# Nanobody mutations at the surface of SdhE

The target was the FAD assembly factor SdhE from Palleronia, or possibly one domain of it. The site was largely helical, with adjoining loops, and mixed hydrophobic side chains with charged ones. The binder was a 113-residue nanobody (VHH), numbered sequentially here rather than by an antibody scheme.

Target sequence: MSVDDTTLRRLKMRSMRRGMREMDLILSAWAETRLATLSPEEVATYEAFLNENDQDLYRWISGQEPAPPVYAGLVTDIAAVTKERAESAKSDII

Starting nanobody: EVQLVESGGGVVQPGGSLRLSCVASRIGSSIIYGAWYRQTPGNQRDWLATIDFGGSTEYADSVKGRFTVSRDNAKNTVYLQMNSLRPEDTALYYCRDLFSGYWGQGTLVTVSS

Here is the predicted structure of the unmutated complex.
């Protein structure tokens, strides 16, 4: 079962429009490469995740607080993508 | 616009210590993925240390054990504690947010024998 383009577009917009600047940047970066690869079950999990409080999302992703088990895999992946992007930028010299 | 501002550079004797600070100049902005670099004349900027948004740290071999990166999220500030300084540590030191791509203007550290 595949996820339609309308759903992906909506979730991408929600990822980019958070109330917290850090969450804007983190979720936008993750969504660029991961959102279209999700199964319908993973999309449903992500949609529920986006309904959570932004301060909670940030605490979970940063590792300040353990994520609820339902989000553990998602949080691990978001943190990994954040690290990968930062590691790539590390060698990017002016 | 978000600008990073380094401070704390100066002149110190070998074996001495300095603590550098980096703050985002715009109110409400934060440093997501803090990093420190340094540059000597004629060379590219060298990565030194990284601190992620969760406080996990990584160091270049050249500074491991002597430099410590830390952060205070309440003050939106990233620090570089430099101990056991050597003349070869003389450089212009830059703060960067690896996630946003913003750089500071640099703060000069001179270790004079």
């Amino acid at each position: 079962m595949s996820v339609d383009d309308t759903t992906l577009r909506r979730l991408k917009m929600r990822s980019m429009r958070r109330g917290m600047r850090e969450m804007d940047l983190i979720l936008s970066a993750w969504a660029e490469t991961r959102l279209a690869t999700l199964s319908p079950e993973e999309v449903a999990t992500y949609e529920a995740f986006l309904n959570e409080n932004d301060q909670d999302l940030y605490r979970w992703i940063s590792g300040q607080e353990p994520a609820p088990p339902v989000y553990a895999g998602l949080v691990t992946d978001i943190a990994a993508v954040t690290k990968e992007r930062a590691e790539s930028a590390k060698s990017d010299i002016i | 616009e978000v600008q990073l501002v380094e401070s704390g550079g100066g002149v110190v004797q070998p074996g001495g210590s300095l603590r550098l600070s980096c703050v985002a100049s715009r109110i409400g902005s934060s440093i997501i993925y803090g990093a420190w670099y340094r540059q000597t004349p004629g060379n590219q900027r060298d990565w030194l240390a990284t601190i992620d948004f969760g406080g996990s740290t990584e160091y270049a071999d050249s500074v491991k054990g002597r430099f410590t990166v830390s952060r205070d999220n309440a003050k939106n500030t990233v620090y570089l504690q430099m101990n056991s300084l050597r003349p070869e540590d003389t450089a212009l030191y830059y703060c960067r947010d690896l996630f946003s791509g913003y750089w500071g203007q640099g703060t000069l550290v001179t270790v004079s024998s």

In the starting model, the binder's CDR1 loop lay against target Glu22 and the helix bearing Thr82, Lys83 and Ala86. CDR2 reached target Tyr58 and Ser62, CDR3 spanned Leu25 to Lys90, and the framework met Lys90 and Ile94. All structures and binding changes were computed, and none was measured at the bench. Every mutation was in the binder, and each candidate was made from the best design so far and compared with it.

## The binder's loops and the helical face

It seemed that Gly54Arg+Arg96Phe left predicted affinity lower. Binder Gly54 had only grazed target Ser62, while Arg96 had hydrogen-bonded to the backbone of target Ala89. Phenylalanine cannot donate that bond, and arginine is far bulkier than glycine. With no reliable pose for the candidate, neither explanation could be checked, and the starting design was kept.

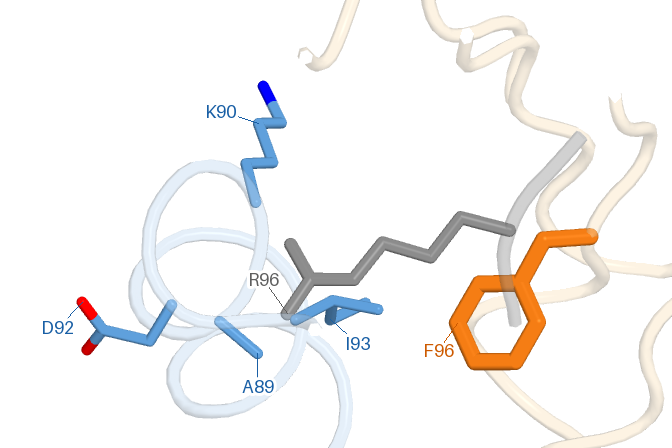
Arg96Phe near target Ala89, Lys90, Asp92 and Ile93, with the old side chain gray, the new one orange and target residues blue. Only one of the repeated predictions is pictured each time, with dashes for its possible hydrogen bonds; some don't hold up in repeat predictions, and the text doesn't count them.

When Ser30Arg+Tyr33Phe went into the binder, predicted affinity rose. Ser30 had touched and hydrogen-bonded to target Glu22. The longer Arg30 kept contact there, with a backbone hydrogen bond, while also reaching Met20 and Tyr58 and hydrogen-bonding to Gln55. Phe33 lay against target Thr82, Lys83 and Ala86 just as tyrosine had. Either mutation could have helped, and both were carried forward.

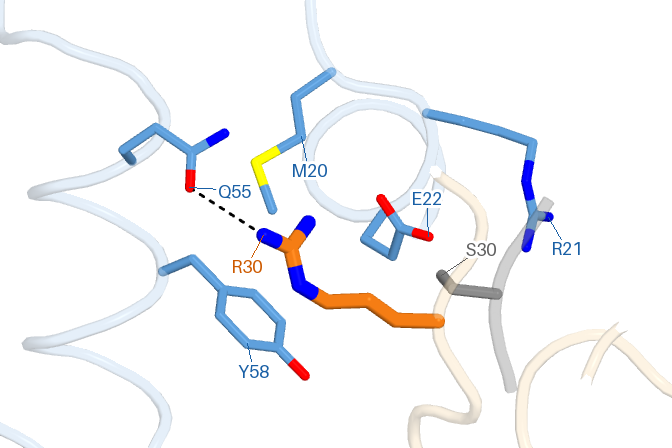
Ser30Arg with target Met20, Glu22, Gln55 and Tyr58.

The Ser100Phe variant probably bound less strongly, according to the prediction. In CDR3, Ser100 had scarcely reached target Leu25, whereas the ring rested on both Leu25 and Glu22. However, binder Arg30 and Ile32 lost their packing against Glu22, and Arg30 lost its bond to Gln55. The ring may have displaced useful CDR1 contacts, and it was not kept.

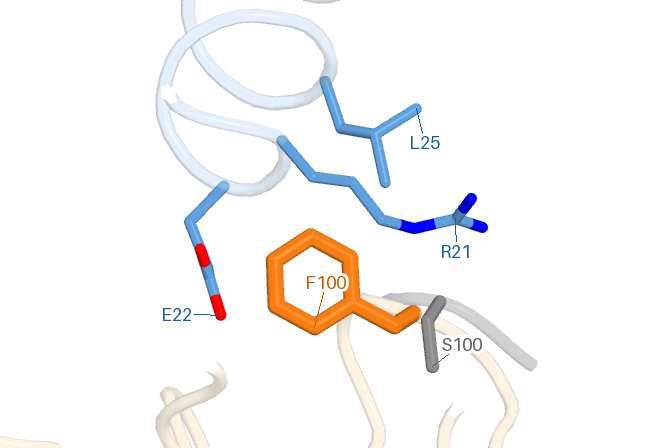
Ser100Phe beside target Arg21, Glu22 and Leu25.

## CDR3 and the helix around target Ala86

Arg96Ala+Leu98Val appeared to lower modelled affinity. Ala96 could not replace the arginine's bond to the target Ala89 backbone, and Val98 touched Ile93 instead of Ala86 and Lys90. Binder Tyr37 also lost its bond to the Lys90 backbone. The shorter side chains together seemed to loosen the hold on this end of the helix, and were set aside.

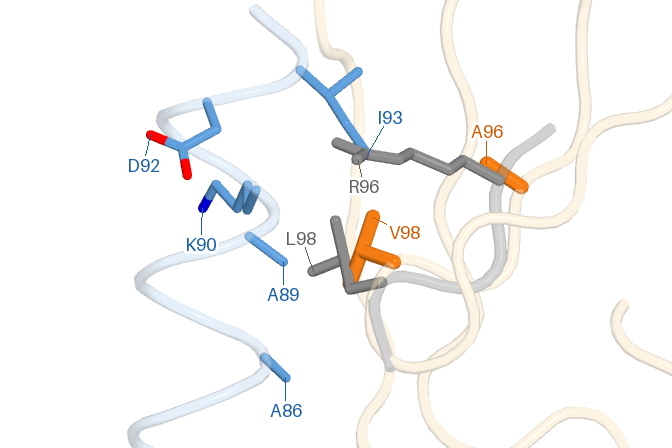
Arg96Ala+Leu98Val near target Ala86, Ala89, Lys90 and Ile93.

With Leu98Met in the binder, predicted affinity fell. Methionine met the same target residues as leucine, Ala86 and Lys90, so the contacts did not explain the loss. The branched, less flexible leucine may simply have fitted better, and it stayed.

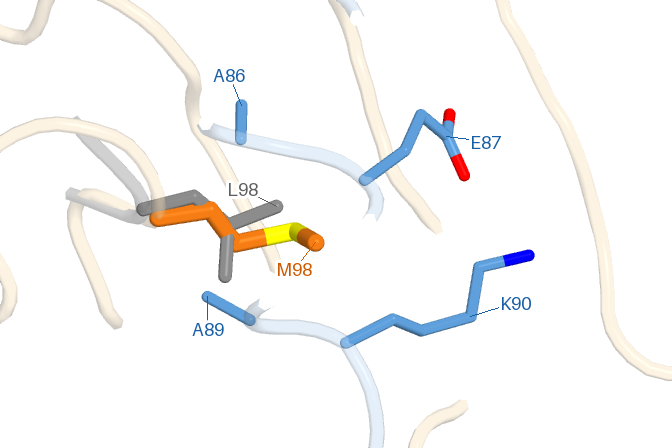
Leu98Met with target Ala86, Glu87, Ala89 and Lys90.

The Gly28Asp+Leu98Tyr variant was predicted to bind far less strongly, and gave no trustworthy pose. Binder Gly28 had sat just within reach of target Glu22, where an aspartate might be repelled. Tyrosine might also have been too large for leucine's place against Ala86 and Lys90. The effects could not be separated, and both mutations were dropped.

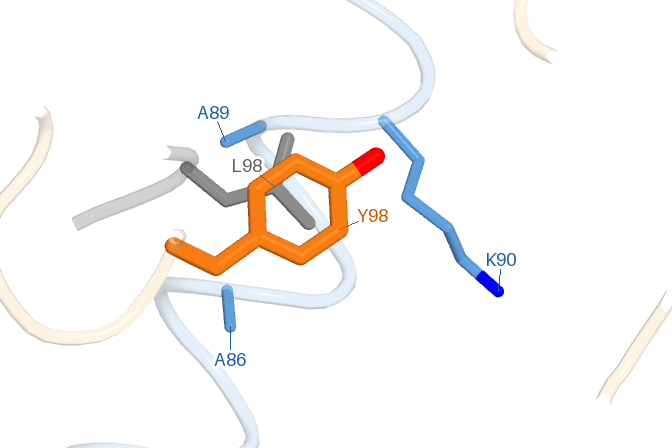
Leu98Tyr near target Ala86, Ala89 and Lys90.

Phe33Arg seemed to leave predicted affinity much lower, again without a dependable pose. The CDR1 ring had covered target Thr82, Lys83 and Ala86. Arginine would exchange that flat, nonpolar surface for a positive charge beside Lys83, a plausible reason for the loss. Phe33 remained.

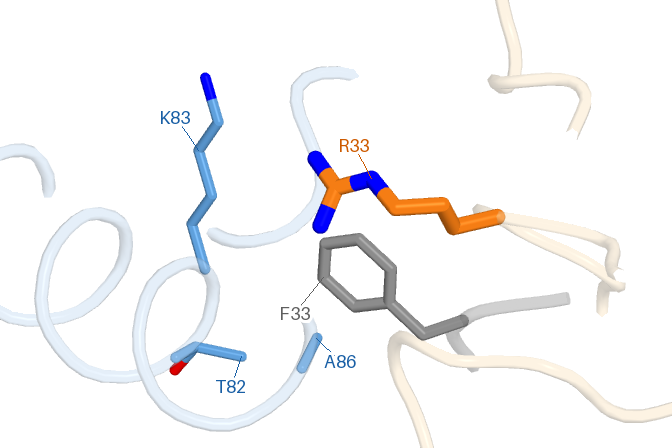
Phe33Arg near target Thr82, Lys83 and Ala86.

## Around target Glu22 and the neighboring aromatic contacts

When Ser29Tyr+Ser100Phe was introduced, modelled affinity rose. Both serines had been marginal contacts. Tyr29 now lay against target Glu22, and Phe100 against Glu22, Leu25 and Ile26. Binder Arg26 gained a salt bridge to Glu22, while Arg30 gave up Glu22 and Gln55 for a backbone hydrogen bond with target Tyr58. Since Ser100Phe alone had been unfavorable, Tyr29 apparently made the difference, by itself or in cooperation with Phe100. Both were carried forward.

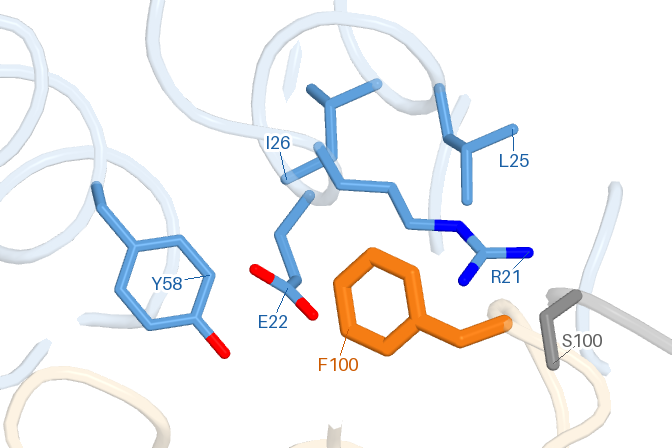
Ser100Phe with target Glu22, Leu25, Ile26 and Tyr58.

The Arg26Asn variant was expected to bind less strongly. The short, neutral asparagine made no lasting target contact, so the CDR1 salt bridge to target Glu22 disappeared. This suggested that the charge pair was contributing, and Arg26 was retained.

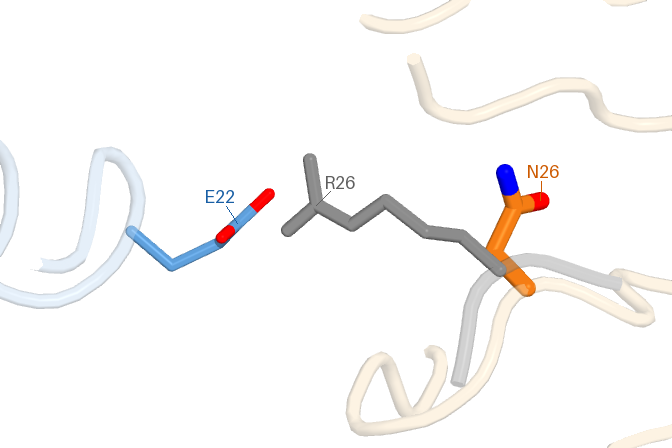
Arg26Asn and target Glu22.

It appeared that Phe33Leu+Phe53Leu reduced predicted affinity sharply. Leu33 only brushed target Ala86, abandoning Thr82 and Lys83. In CDR2, Phe53 had by then settled on the target loop at Gly63 and Gln64, and Leu53 reached only Gln64. Binder Tyr29 and Phe99 lost contacts as well. Leucine seemed too small to replace at least one of these rings, and both stayed.

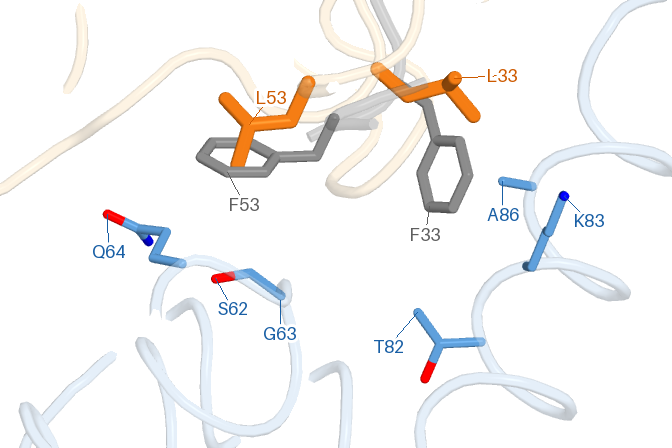
Phe33Leu+Phe53Leu with target Gly63, Gln64, Thr82, Lys83 and Ala86.

Putting Phe33Tyr+Phe100Leu into the binder brought a large fall in computed affinity. Tyr33 preserved the ring's packing and added a hydrogen bond to the target Lys83 backbone. Leu100 still touched Glu22 and Leu25 but no longer Ile26, and binder Phe53 lost target Gly63. Reduced hydrophobic coverage may have outweighed the new bond, though the hydroxyl could itself have been costly. Neither mutation was kept.

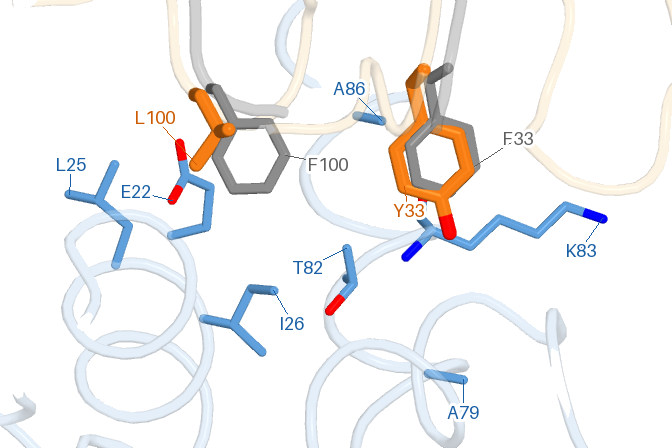
Phe33Tyr+Phe100Leu with target Glu22, Leu25, Ile26, Thr82, Lys83 and Ala86.

The Tyr29Ile variant probably bound much less strongly, going by the model. Isoleucine hardly reached target Glu22, where tyrosine had packed, and binder Phe53 moved from Gly63 and Gln64 to Ile61, Ser62 and Ala79. That distant shift suggested that Tyr29 helped set the whole pose. It was retained.

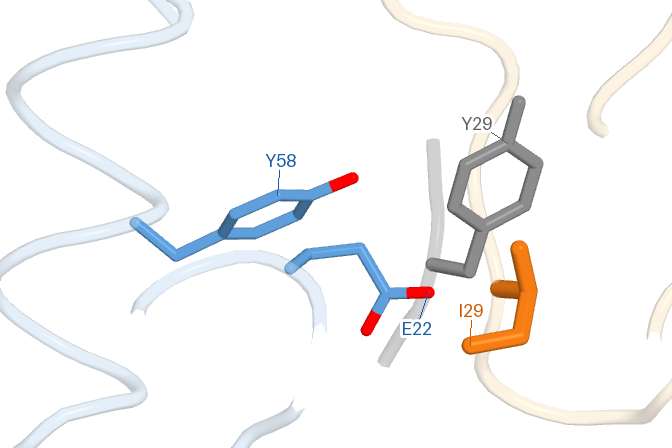
Tyr29Ile near target Glu22 and Tyr58.

Phe99Leu+Tyr102Leu seemed to leave predicted affinity far lower. In CDR3, Phe99 had spanned target Leu25, Ile26, Ala29, Thr82 and Arg85, whereas Leu99 reached only Ile26 and Thr82. Tyr102 had packed against Glu22 and hydrogen-bonded to it, and Leu102 did neither. Either loss could have mattered, and the pair was discarded.

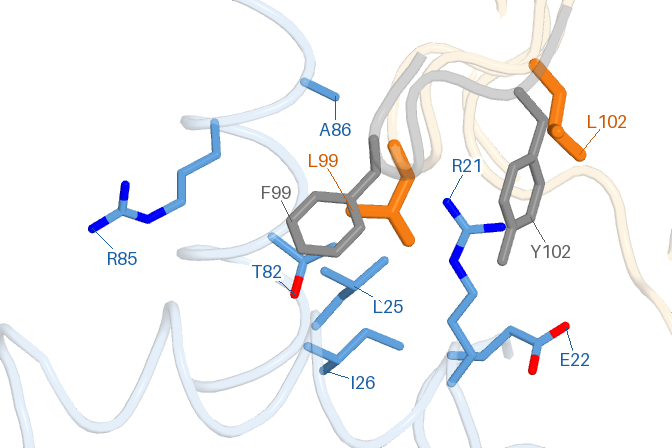
Phe99Leu+Tyr102Leu with target Glu22, Leu25, Ile26, Thr82 and Arg85.

## Target Lys83 and Tyr58

When Asp52Glu was made in CDR2, predicted affinity rose. Aspartate had been at the limit of contact with target Lys83, while glutamate packed against it and formed a salt bridge. The extra methylene apparently brought the same charge into better range. Glu52 joined the best design so far.

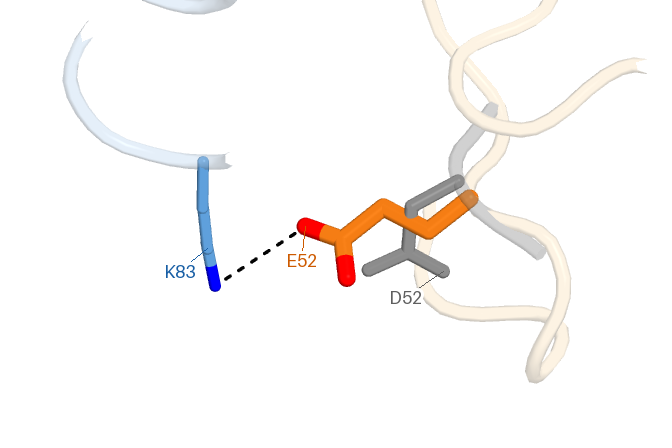
Asp52Glu and target Lys83.

The Arg30Asn variant was predicted to bind about as strongly. Asparagine preserved the backbone hydrogen bond with target Tyr58 and the contact with Gln64, and also packed on Tyr58. In this pose, the arginine's length and charge appeared dispensable. With no clear gain, Arg30 stayed.

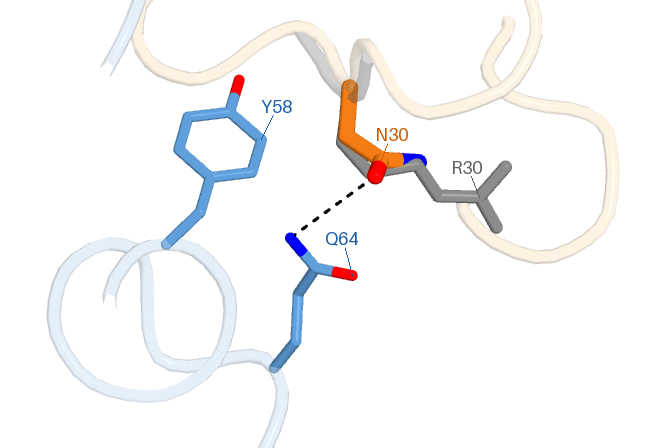
Arg30Asn with target Tyr58 and Gln64.

## The CDR3 tip and CDR1

Phe99Glu appeared to lower modelled affinity. Glutamate formed a salt bridge with target Arg85 and still touched Ile26 and Thr82, but gave up Leu25 and Ala29. The charge pair seemed poor compensation for uncovering a largely hydrophobic patch, and Phe99 was kept.

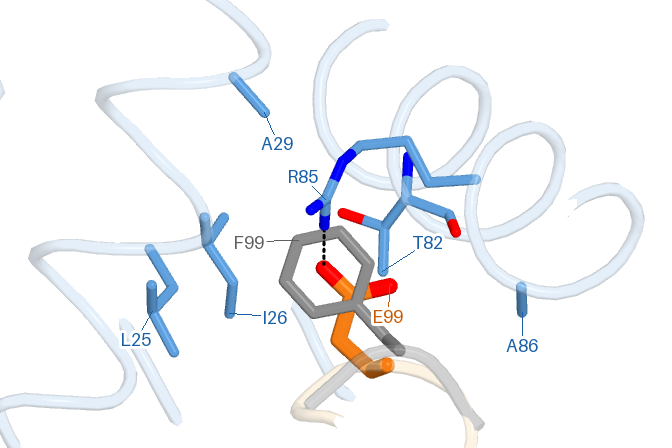
Phe99Glu with target Leu25, Ile26, Ala29, Thr82 and Arg85.

With Leu98His in place, predicted affinity fell steeply. Histidine still touched target Ala86 and Lys90, but binder Phe99 lost target Ala29 and Tyr102 lost its packing on Glu22. The flat, polar ring may have fitted badly enough to disturb the rest of CDR3. Leu98 remained.

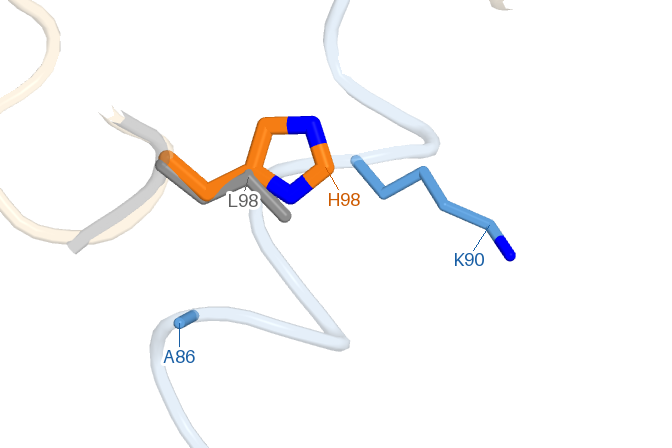
Leu98His with target Ala86 and Lys90.

The Glu52Asp+Leu98Asp variant was expected to bind far less strongly. Asp52 held a salt bridge to target Lys83 but lost the packing. Asp98 merely skimmed Ala86, Ala89 and Lys90, with no salt bridge to the lysine, and binder Tyr37 and Arg96 lost their bonds to the target backbone. The fall exceeded the earlier gain from Glu52, suggesting that Asp98 added its own penalty. Both mutations were dropped.

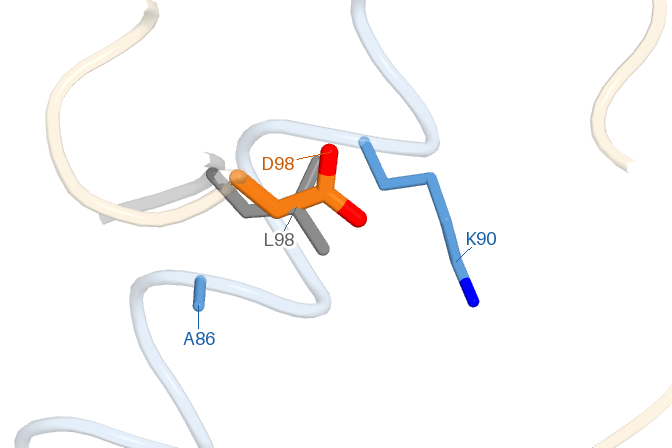
Leu98Asp near target Ala86 and Lys90.

It seemed that Tyr29Phe left predicted affinity lower. Phenylalanine still packed against target Glu22, although binder Tyr102 no longer did. No target hydrogen bond had been seen for the missing hydroxyl, so its role was unclear. Tyr29 stayed.

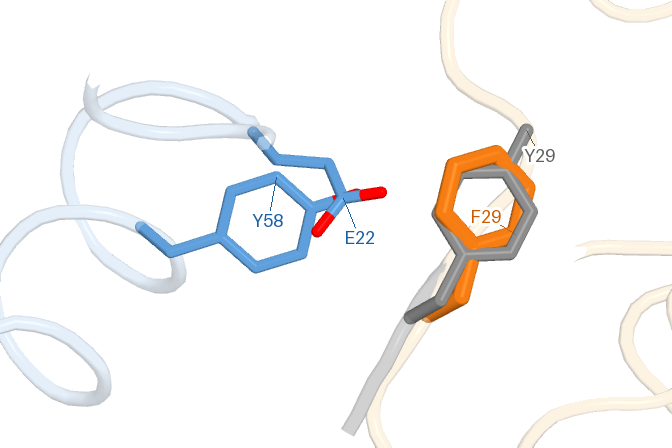
Tyr29Phe near target Glu22 and Tyr58.

## What this target wants from a binder

The best design overall carried Ser29Tyr+Ser30Arg+Tyr33Phe+Asp52Glu+Ser100Phe. It was predicted to bind far better than the starting nanobody, and its interface was modelled with confidence.

Final nanobody: EVQLVESGGGVVQPGGSLRLSCVASRIGYRIIFGAWYRQTPGNQRDWLATIEFGGSTEYADSVKGRFTVSRDNAKNTVYLQMNSLRPEDTALYYCRDLFFGYWGQGTLVTVSS

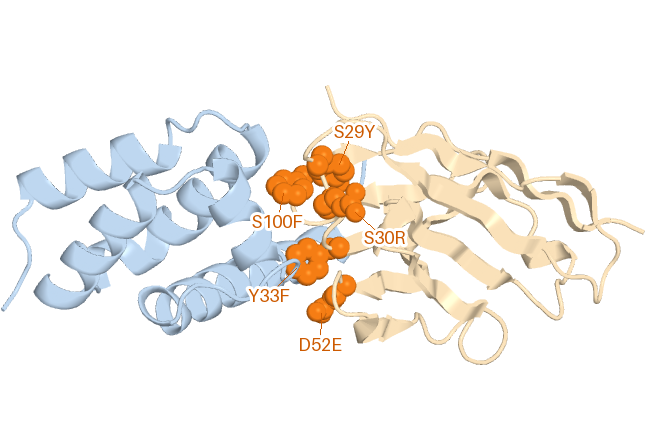
The final complex, with the target pale blue, the binder pale orange and side chains that differ from the start as orange spheres.

The predictions favored broad aromatic coverage of the target's helices: binder Phe33 on Thr82, Lys83 and Ala86, Phe99 between Leu25 and Arg85, and Phe100 on Leu25 and Ile26, the last only in company with Tyr29. Binder Phe53 covered the loop at Gly63 and Gln64, though it was never varied alone. Position 98 preferred leucine against target Ala86 and Lys90, and even methionine fell short.

Around that core, the models favored enclosing target Glu22 with binder Arg26, Tyr29 and Tyr102, and reaching target Lys83 with a glutamate at position 52. Binder Arg96 and Tyr37 bonded to the target backbone at Ala89 and Lys90, while position 30 accepted either arginine or asparagine.

The predictions argued against shrinking the aromatic side chains, placing a charge at binder positions 33 or 99, or making position 98 polar. They also gave no reason to trade hydrophobic packing for a new hydrogen bond or salt bridge.